The starting design is an antibody Fv, modelled against a nucleotidyltransferase domain-containing protein from Thalassospira.

Target sequence: MDEEFDLELSSEEIENFDWSNVDWDIPLRGIPSEIQTDSIRAWAESEINIKAVYIYGSRLFQTHREQSDLDIAVMLDVAHEYAYPDFLLSRKAWSAQLNKLTKHKVHLQLAHPAASPEVWSYLLRGAGLAYQK

Starting design: VH: EVQLQQSGPELVKPGASVKMSCKASGYTSDDYLIHWNKQSHGKSLEWIGYILFATGYTGYNHKFKGKATLTVDKSSSTAYMDVRTLTSEDSAVYYCGRTYDGALYYWGQGTTLTVSS VL: DVLMTQTPLSLPVSLGDQASISCRSSQTLLHRNGNNYLEWYLQKPGQSPKLLIYKASNRASGVPDRFSGSGSGTDFTLKISRVEAEDLGVYYCFQFLQFPGTFGGGTKLEIK

Folding the sequences together gives this model.
């Protein structure tokens, strides 16, 4: 049995989370050419625990304003129990690095269906895949 | 200015359950972890687990799976820990702590649990 | 689980002495970002623990500069340059770079 179900046995939030109904198929869209993904991919490859990087939100759908953040979600290759704590160790530094690489104000989030369900719901409406390990 | 106020001492019989609370006050973002730690008399601290305050997502030390359950109530800014099937080995002081910049800057005053027949 | 070994278990001192406390981890606490995720806490008698040092060497707000942390990888040291009465209590190291979080066994700093 996958370790992900052990989390469900030990927490009210985990016990209520239906892993069997998680939609893991994020609908992929093309990333606008103004978002330079080569720099994002190189950055993600240098980070051992990044499994995927998604672009989402208004800049992906080109409904943004000039001041809009660039919404980026990272999926980590770590145990579910530790994904959010591990993300928090790097979030500030990663945001600063991505701001420089993309020349936007990056709004960095964790792509995780249980720990960040609102973000996950946005990804399911369409995301650009900038990197996959 | 962030303060964590824990519920008062508990004296309970073996086999029962107890629910203790940790109320946060002062301004903070919702994107933080509440950690829970156990300290048996005269012993070191043991890490029980964390709860992500914003979503209720948890991670537990395997030693406490099935023993402790962490929850949050965002409307009252309160985290809870249930400890079930109590034995004398559960007698301890239990601390909640809130992280800032990855470290436990803020600690509650502790809740003393005594399990006695 | 990462084993955190503190030595000594008890450290009797006179006021004004220098004190040195060791914490050794069974796995590296050095993250790829260059930080060592090792924390030191002081628990004074009858009180909750208080953060002293984070990321191995950074003093928490309000901690006197007589406290210093050092080390990297698996070996870490907390030094107190001149012990004062308010420094007495039990010192714990802690890591949460690896899951689950683990504390050291503690070092009691006491008057000899």
């Amino acid at each position: 049995m996958d370790e992900e179900f052990d989390l469900e046995l030990s927490s009210e939030e985990i016990e209520n989370f239906d892993w069997s109904n998680v939609d893991w198929d994020i609908p992929l869209r093309g990333i606008p050419s103004e978002i330079q993904t080569d720099s994002i991919r190189a950055w993600a490859e240098s980070e051992i625990n990044i499994k995927a990087v998604y672009i989402y939100g208004s800049r992906l759908f080109q409904t943004h304003r000039e001041q809009s953040d660039l919404d980026i979600a990272v999926m980590l290759d770590v145990a579910h129990e530790y994904a959010y704590p591990d993300f928090l160790l790097s979030r500030k530094a990663w945001s600063a690095q991505l701001n420089k690489l993309t020349k936007h104000k990056v709004h960095l989030q964790l792509a995780h269906p249980a720990a960040s369900p609102e973000v996950w719901s946005y990804l399911l409406r369409g995301a650009g895949l900038a990197y996959q390990k | 200015e962030v303060q964590l106020q824990q519920s008062g001492p508990e004296l309970v019989k073996p086999g029962a359950s107890v629910k203790m609370s940790c109320k946060a006050s002062g301004y903070t973002s919702d994107d933080y972890l509440i950690h829970w730690n156990k300290q048996s008399h005269g012993k070191s601290l043991e890490w029980i687990g964390y709860i992500l305050f914003a979503t209720g997502y948890t991670g537990y030390n395997h030693k406490f799976k099935g023993k402790a359950t962490l929850t949050v109530d965002k409307s009252s800014s309160t985290a809870y820990m249930d400890v079930r099937t109590l034995t004398s080995e559960d007698s301890a002081v239990y601390y909640c702590g809130r992280t800032y910049d990855g470290a436990l800057y803020y600690w509650g005053q502790g809740t003393t649990l005594t399990v006695s027949s | 689980d990462v084993l955190m070994t503190q030595t000594p278990l008890s450290l009797p001192v006179s006021l004004g002495d220098q004190a040195s406390i060791s914490c050794r981890s069974s796995q590296t606490l050095l993250h790829r970002n260059g930080n060592n995720y090792l924390e030191w806490y002081l628990q004074k008698p009858g009180q909750s623990p208080k953060l002293l040092i984070y990321k191995a060497s950074n003093r928490a707000s309000g901690v006197p500069d007589r406290f210093s942390g050092s080390g990297s990888g698996t070996d870490f040291t907390l030094k107190i340059s001149r012990v004062e009465a308010e420094d007495l209590g039990v010192y714990y190291c802690f890591q949460f770079l690896q899951f689950p979080g683990t504390f050291g066994g503690g070092t009691k700093l006491e008057i000899k």

Residues are numbered sequentially along each chain, not by an antibody scheme. HC marks the heavy chain, LC the light chain, and unprefixed residues belong to the target. All structures and binding changes here are computed rather than measured.

The Fv sits over the target's H80 to R91 stretch, where a loop runs into a helix. HC D31 forms a salt bridge with R91, HC L33 rests on P85 and L88, and CDR-H2 reaches from E81 across to A115. The light chain gathers around Y82 and also touches I48 and L89. This design is the first baseline, the best so far, on which the next mutations are made.

## Step 1: HC Y50T

What happens with threonine in place of this CDR-H2 tyrosine?

Prediction: HC Y50T impairs binding severely. The tyrosine hydrogen-bonds to the backbone of E81 and lies against P85, while the variant has no reliable pose. Threonine keeps a hydroxyl but is probably too short to do either job. The baseline stands.

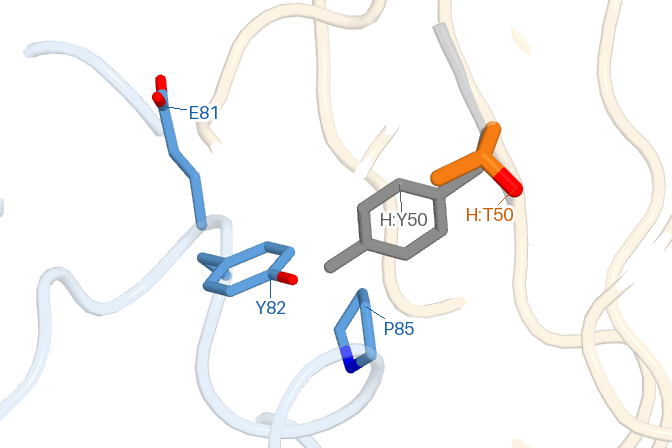
HC Y50T laid onto the baseline pose near E81, Y82 and P85, with the old side chain gray, the new one orange and target residues blue. Each close-up shows one of several predicted models, with close polar atoms joined by dashes; the discussion ignores those that don't recur across predictions.

## Step 2: HC G102N

What does an asparagine do at this CDR-H3 glycine?

Prediction: With HC G102N, computed binding goes up. Glycine makes no lasting contact, whereas asparagine hydrogen-bonds to the backbone of L88 and nestles against L88 and L89. A compact amide seems well suited to a patch of helix that offers both leucine side chains and an accessible backbone. HC N102 joins the baseline.

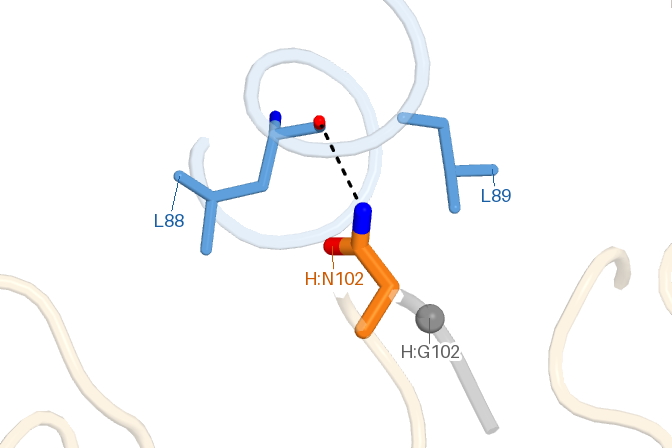
HC G102N beside L88 and L89.

## Step 3: LC F96Y

How does an added hydroxyl on this CDR-L3 ring play out?

Prediction: LC F96Y is harmful. Phenylalanine packs against Y82 and P85, and its backbone hydrogen-bonds to Y82. Tyrosine retains only the P85 contact. Since the backbone bond goes too, the hydroxyl may be displacing the whole residue. Phenylalanine stays.

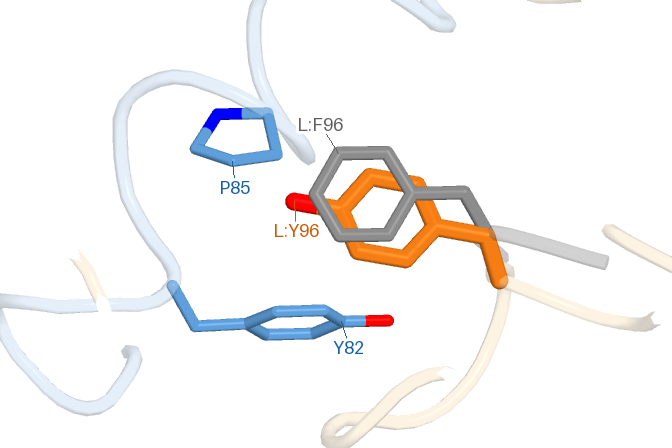
LC F96Y with Y82 and P85.

## Step 4: HC L52I and LC Q98H

What comes of a leucine isomer in CDR-H2 and a histidine in CDR-L3?

Prediction: The modelled interface improves with HC L52I and LC Q98H. Isoleucine sits against Y84 and A115 just as leucine does, and histidine, like glutamine, only grazes Y82. These unchanged contacts do not explain the gain, and neither mutation can be credited alone. Both carry forward.

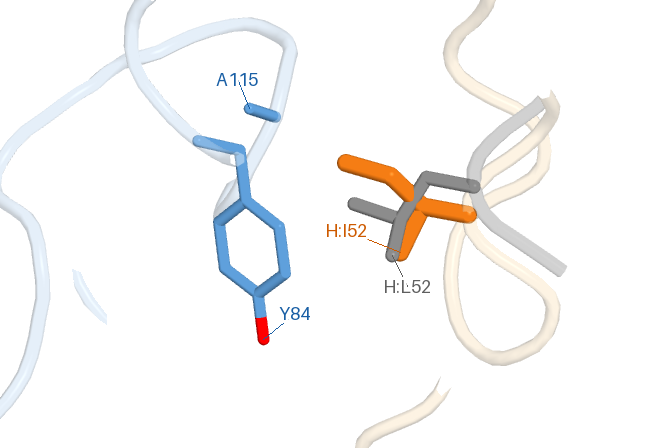
HC L52I next to Y84 and A115.

## Step 5: HC Y57N

What if this CDR-H2 tyrosine becomes asparagine?

Prediction: Computed binding goes down sharply with HC Y57N. In the baseline, tyrosine hydrogen-bonds to the backbone of H80 and covers E81, A114 and A115, spanning separate target loops. The variant cannot be placed with confidence. Asparagine can form hydrogen bonds too, but likely lacks the reach and broad face to bridge these loops. The mutation is dropped.

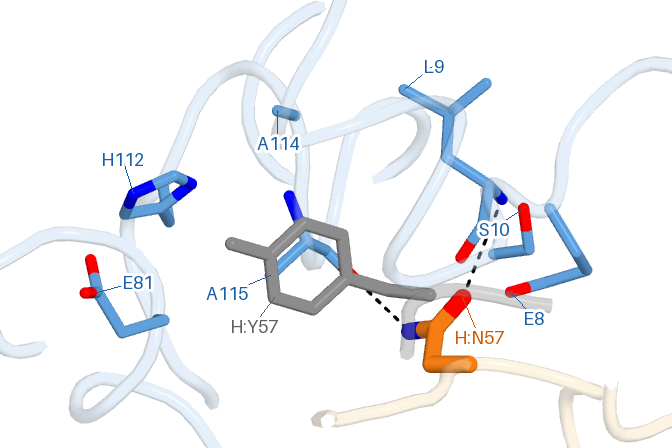
HC Y57N, shown with target residues including E81, H112, A114 and A115.

## Step 6: HC Y57T and HC N102S

How do small hydroxyl side chains fare in CDR-H2 and CDR-H3?

Prediction: Together, HC Y57T and HC N102S are very harmful. They replace the ring that links H80 to A114 and A115, along with the amide that holds L88, and no dependable pose emerges. Both replacements are shorter and may not reach those partners, though their effects cannot be separated. Neither is kept.

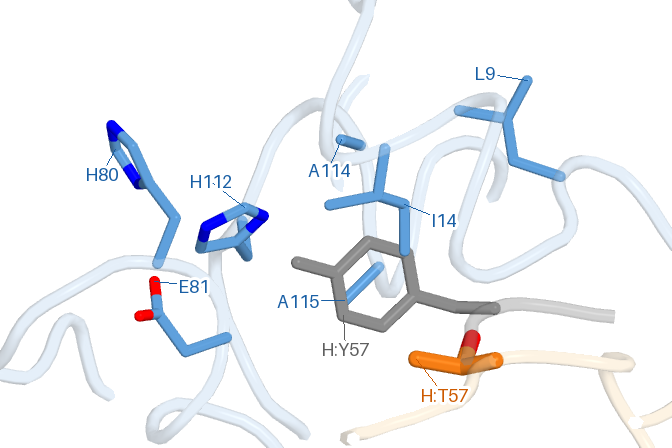
HC Y57T among target residues including I14, H80, E81, A114 and A115.

## Step 7: HC Y57E and LC F99A

What follows from glutamate in CDR-H2 and alanine in CDR-L3?

Prediction: The modelled interface deteriorates greatly under HC Y57E and LC F99A. Both original rings lean on E81, with LC F99 also touching Y82, and the variant's placement is uncertain. Glutamate could bring an unwelcome negative charge near E81, while alanine offers little packing surface. Either or both may be responsible, and the baseline is unchanged.

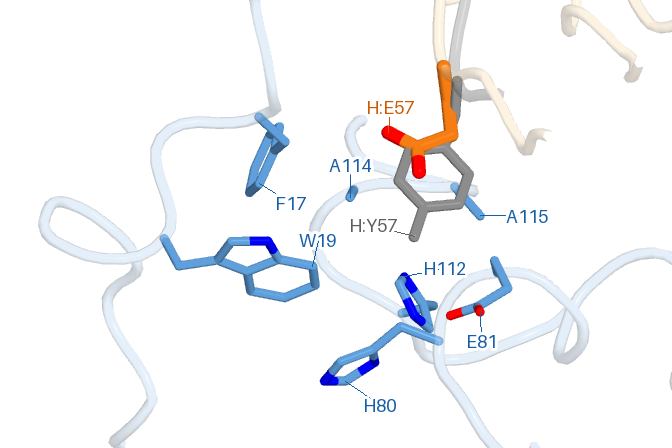
HC Y57E overlaid on the baseline pose, with H80, E81, A114 and A115 among the target residues drawn.

## Step 8: LC F96Y

What does this tyrosine do now that the baseline carries HC I52 and LC H98?

Prediction: LC F96Y again impairs binding. As in step 3, it keeps P85 but gives up both the packing and the backbone hydrogen bond with Y82. This time HC N102 also stops packing against L88, suggesting a shift that extends beyond CDR-L3. Phenylalanine remains.

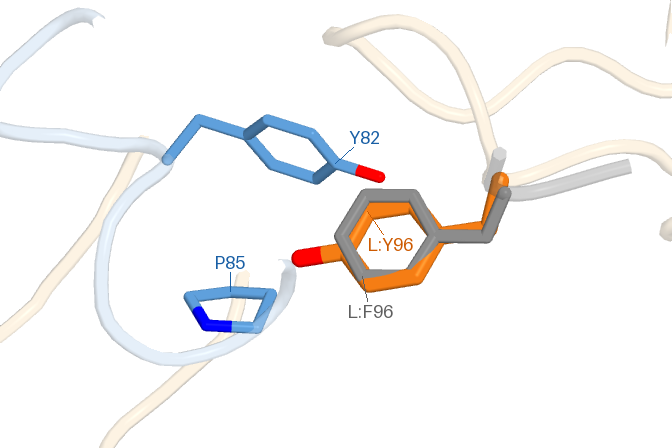
LC F96Y alongside Y82 and P85.

## Step 9: HC Y50F and HC Y57K

What is the effect of phenylalanine and lysine at these CDR-H2 tyrosines?

Prediction: HC Y50F with HC Y57K sends computed binding far down. The tyrosines bond to the neighboring backbones of E81 and H80, and without them the pose is unresolved. Phenylalanine has the ring but no hydroxyl, and lysine has length but no flat face. The pairing leaves open whether HC Y50F alone would be tolerated. Both are discarded.

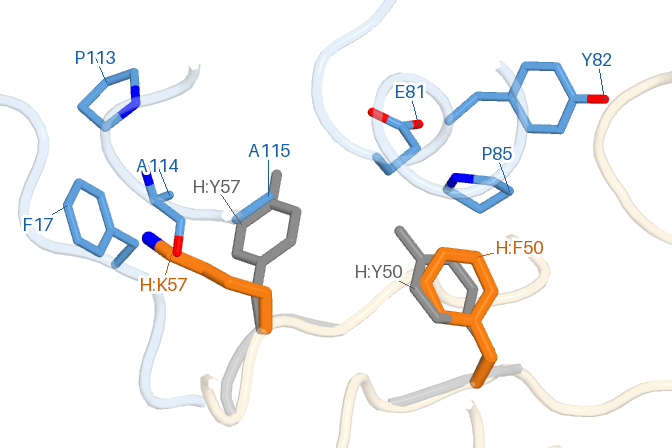
HC Y57K and HC Y50F laid onto the baseline pose, with target residues including E81, P85, A114 and A115.

## Step 10: HC I52Y and LC L97V

How does the design respond to a larger residue in CDR-H2 and a smaller one in CDR-L3?

Prediction: The combination of HC I52Y and LC L97V is harmful. Tyrosine still packs against Y84 and adds a hydrogen bond to it, but loses isoleucine's contact with A115. Valine preserves leucine's backbone bond to Y82.

Elsewhere, LC H31 gains a hydrogen bond to D86 and contact with L89, while HC N102 loses its packing against L88. The bulky ring may fit poorly between Y84 and A115, although this step does not isolate it. Even with its new hydrogen bonds, the variant does not replace the baseline.

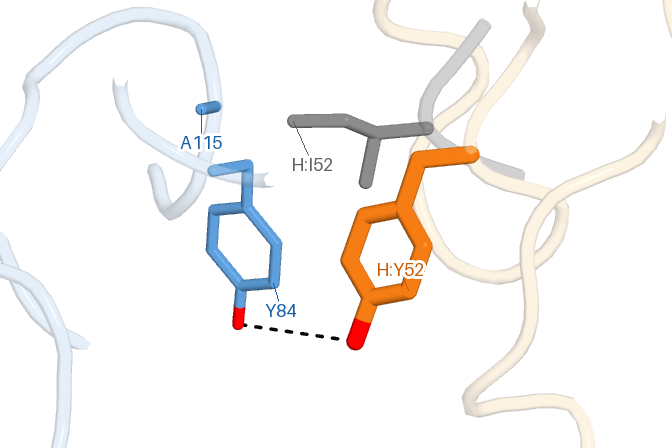
HC I52Y near Y84 and A115.

## Step 11: LC L38V and LC L97V

What do valines do in place of leucines in CDR-L1 and CDR-L3?

Prediction: LC L38V and LC L97V together improve binding. LC position 38 has no persistent target contact before or after, and LC position 97 keeps its backbone bond to Y82. The new contacts come from other CDR-L1 residues: LC H31 hydrogen-bonds to D86 and rests on L89, and LC N33 bonds to the backbone of L89.

The valines may help this loop settle against the helix. The LC H31 contacts also appear in step 10, hinting at a role for the shared LC L97V, but neither valine is tested alone. Both enter the baseline.

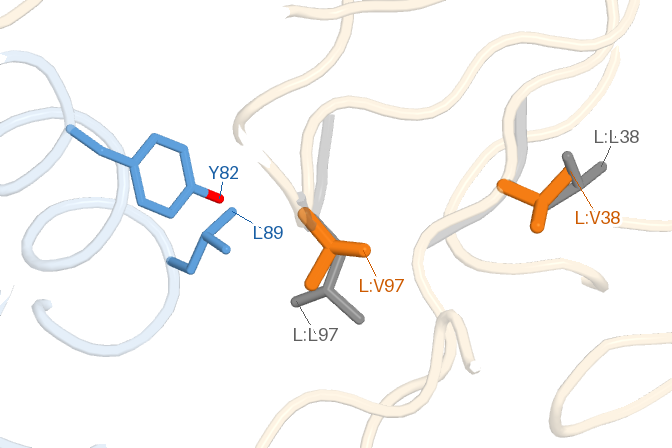
LC L97V and LC L38V, shown with Y82 and L89.

## Step 12: HC G56F and HC N102I

What about hydrophobic side chains at these CDR-H2 and CDR-H3 positions?

Prediction: Computed binding goes down steeply with HC G56F and HC N102I. Isoleucine still touches L89 but loses asparagine's packing against L88 and, having no amide, the hydrogen bond to its backbone. Phenylalanine, like the glycine it replaces, finds no stable contact, and it might strain the CDR-H2 turn. Either mutation could contribute, and neither is retained.

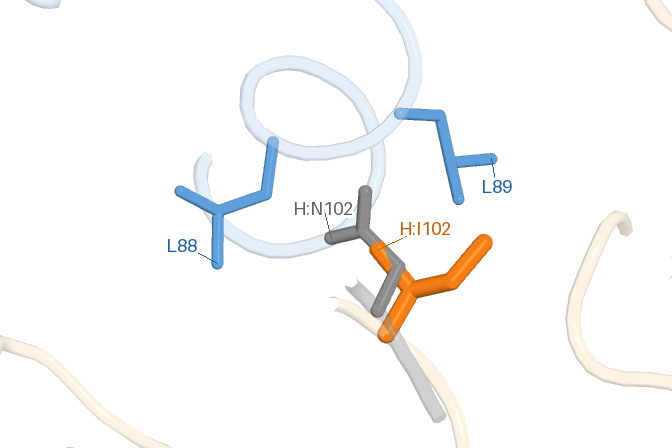
HC N102I beside L88 and L89.

## Step 13: HC I51L and HC Y57Q

Where do a leucine and a glutamine in CDR-H2 take the design?

Prediction: HC I51L plus HC Y57Q strongly impairs binding. HC I51 has no regular target contact, while HC Y57 now packs against I14, H80, A114 and A115 and still bonds to the H80 backbone. The variant yields no trustworthy pose. Given step 5, losing the ring is the likelier cause, though an indirect effect of HC I51L is possible. The baseline holds.

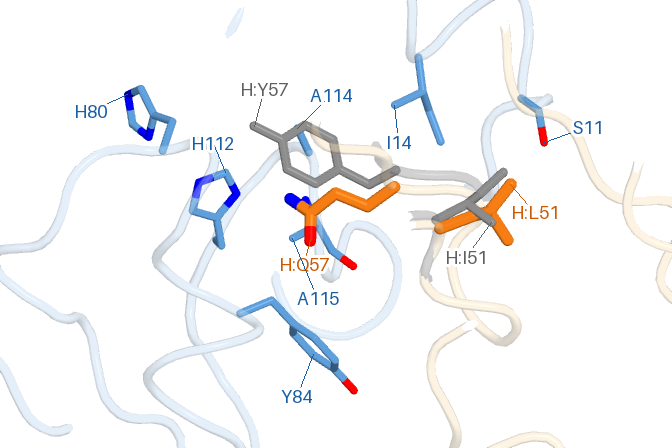
HC Y57Q and HC I51L overlaid on the baseline pose, with target residues including I14, H80, Y84, A114 and A115.

## Step 14: HC T55P and LC F96L

What results from proline in CDR-H2 and leucine in CDR-L3?

Prediction: With HC T55P and LC F96L, the modelled interface deteriorates badly. Threonine hydrogen-bonds to the backbone of A115 and touches A115 and P117, while phenylalanine holds Y82 and P85. The variant's position on the target is unclear. Proline cannot donate a hydrogen bond, and leucine may cover less than the ring does, but their shares of the loss are unknown. Both are set aside.

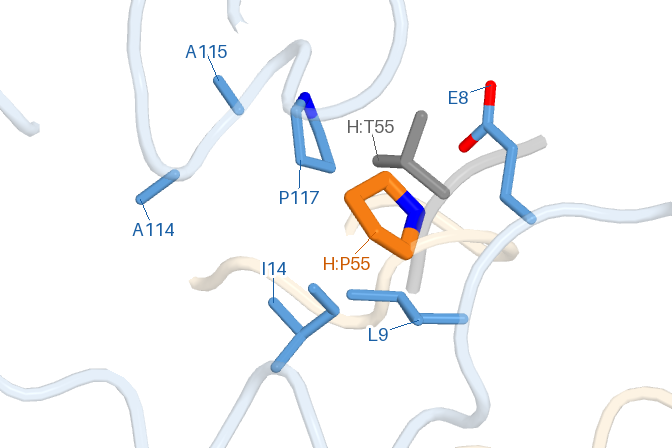
HC T55P with target residues including A114, A115 and P117.

## What this target wants

The best design is the baseline from step 11, carrying HC L52I and G102N with LC L38V, L97V and Q98H. Its predicted binding is far better than that of the start, and its interface is modelled with confidence.

Final design: VH: EVQLQQSGPELVKPGASVKMSCKASGYTSDDYLIHWNKQSHGKSLEWIGYIIFATGYTGYNHKFKGKATLTVDKSSSTAYMDVRTLTSEDSAVYYCGRTYDNALYYWGQGTTLTVSS VL: DVLMTQTPLSLPVSLGDQASISCRSSQTLLHRNGNNYVEWYLQKPGQSPKLLIYKASNRASGVPDRFSGSGSGTDFTLKISRVEAEDLGVYYCFQFVHFPGTFGGGTKLEIK

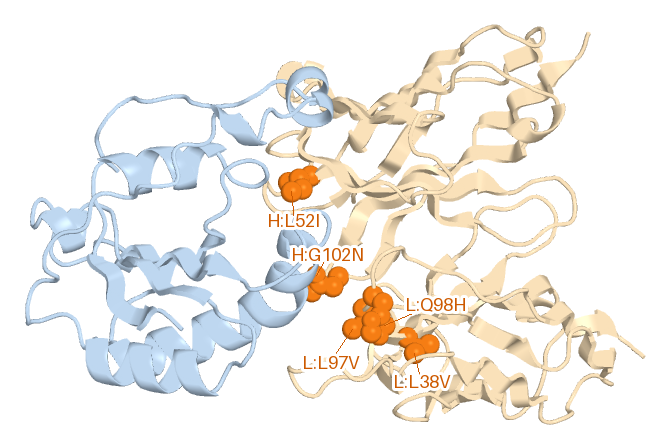
The final complex, with the target pale blue, the binder pale orange and side chains that differ from the start as orange spheres.

The predictions favor tyrosines at HC 50 and HC 57, where rings supply packing and hydroxyls can reach the backbone of E81 and H80. They also favor a compact amide at HC 102, beside L88 and L89, and phenylalanine at LC 96, against Y82 and P85. Single mutations support each of these choices.

The evidence is less direct for isoleucine at HC 52, threonine at HC 55, phenylalanine at LC 99, histidine at LC 98 and valines at LC 38 and LC 97, all tested only in pairs. The HC D31 salt bridge to R91, HC L33's packing and CDR-L1's hydrogen bonds to D86 and L89 round out the modelled interface, though those binder residues are never varied.

The predictions argue against a short side chain at HC 50, non-aromatic polar or charged residues at HC 57, and an added hydroxyl at LC 96. Overall, they favor keeping the aromatic anchors while adding well-placed hydrogen bonds to the target helix around L88 and L89.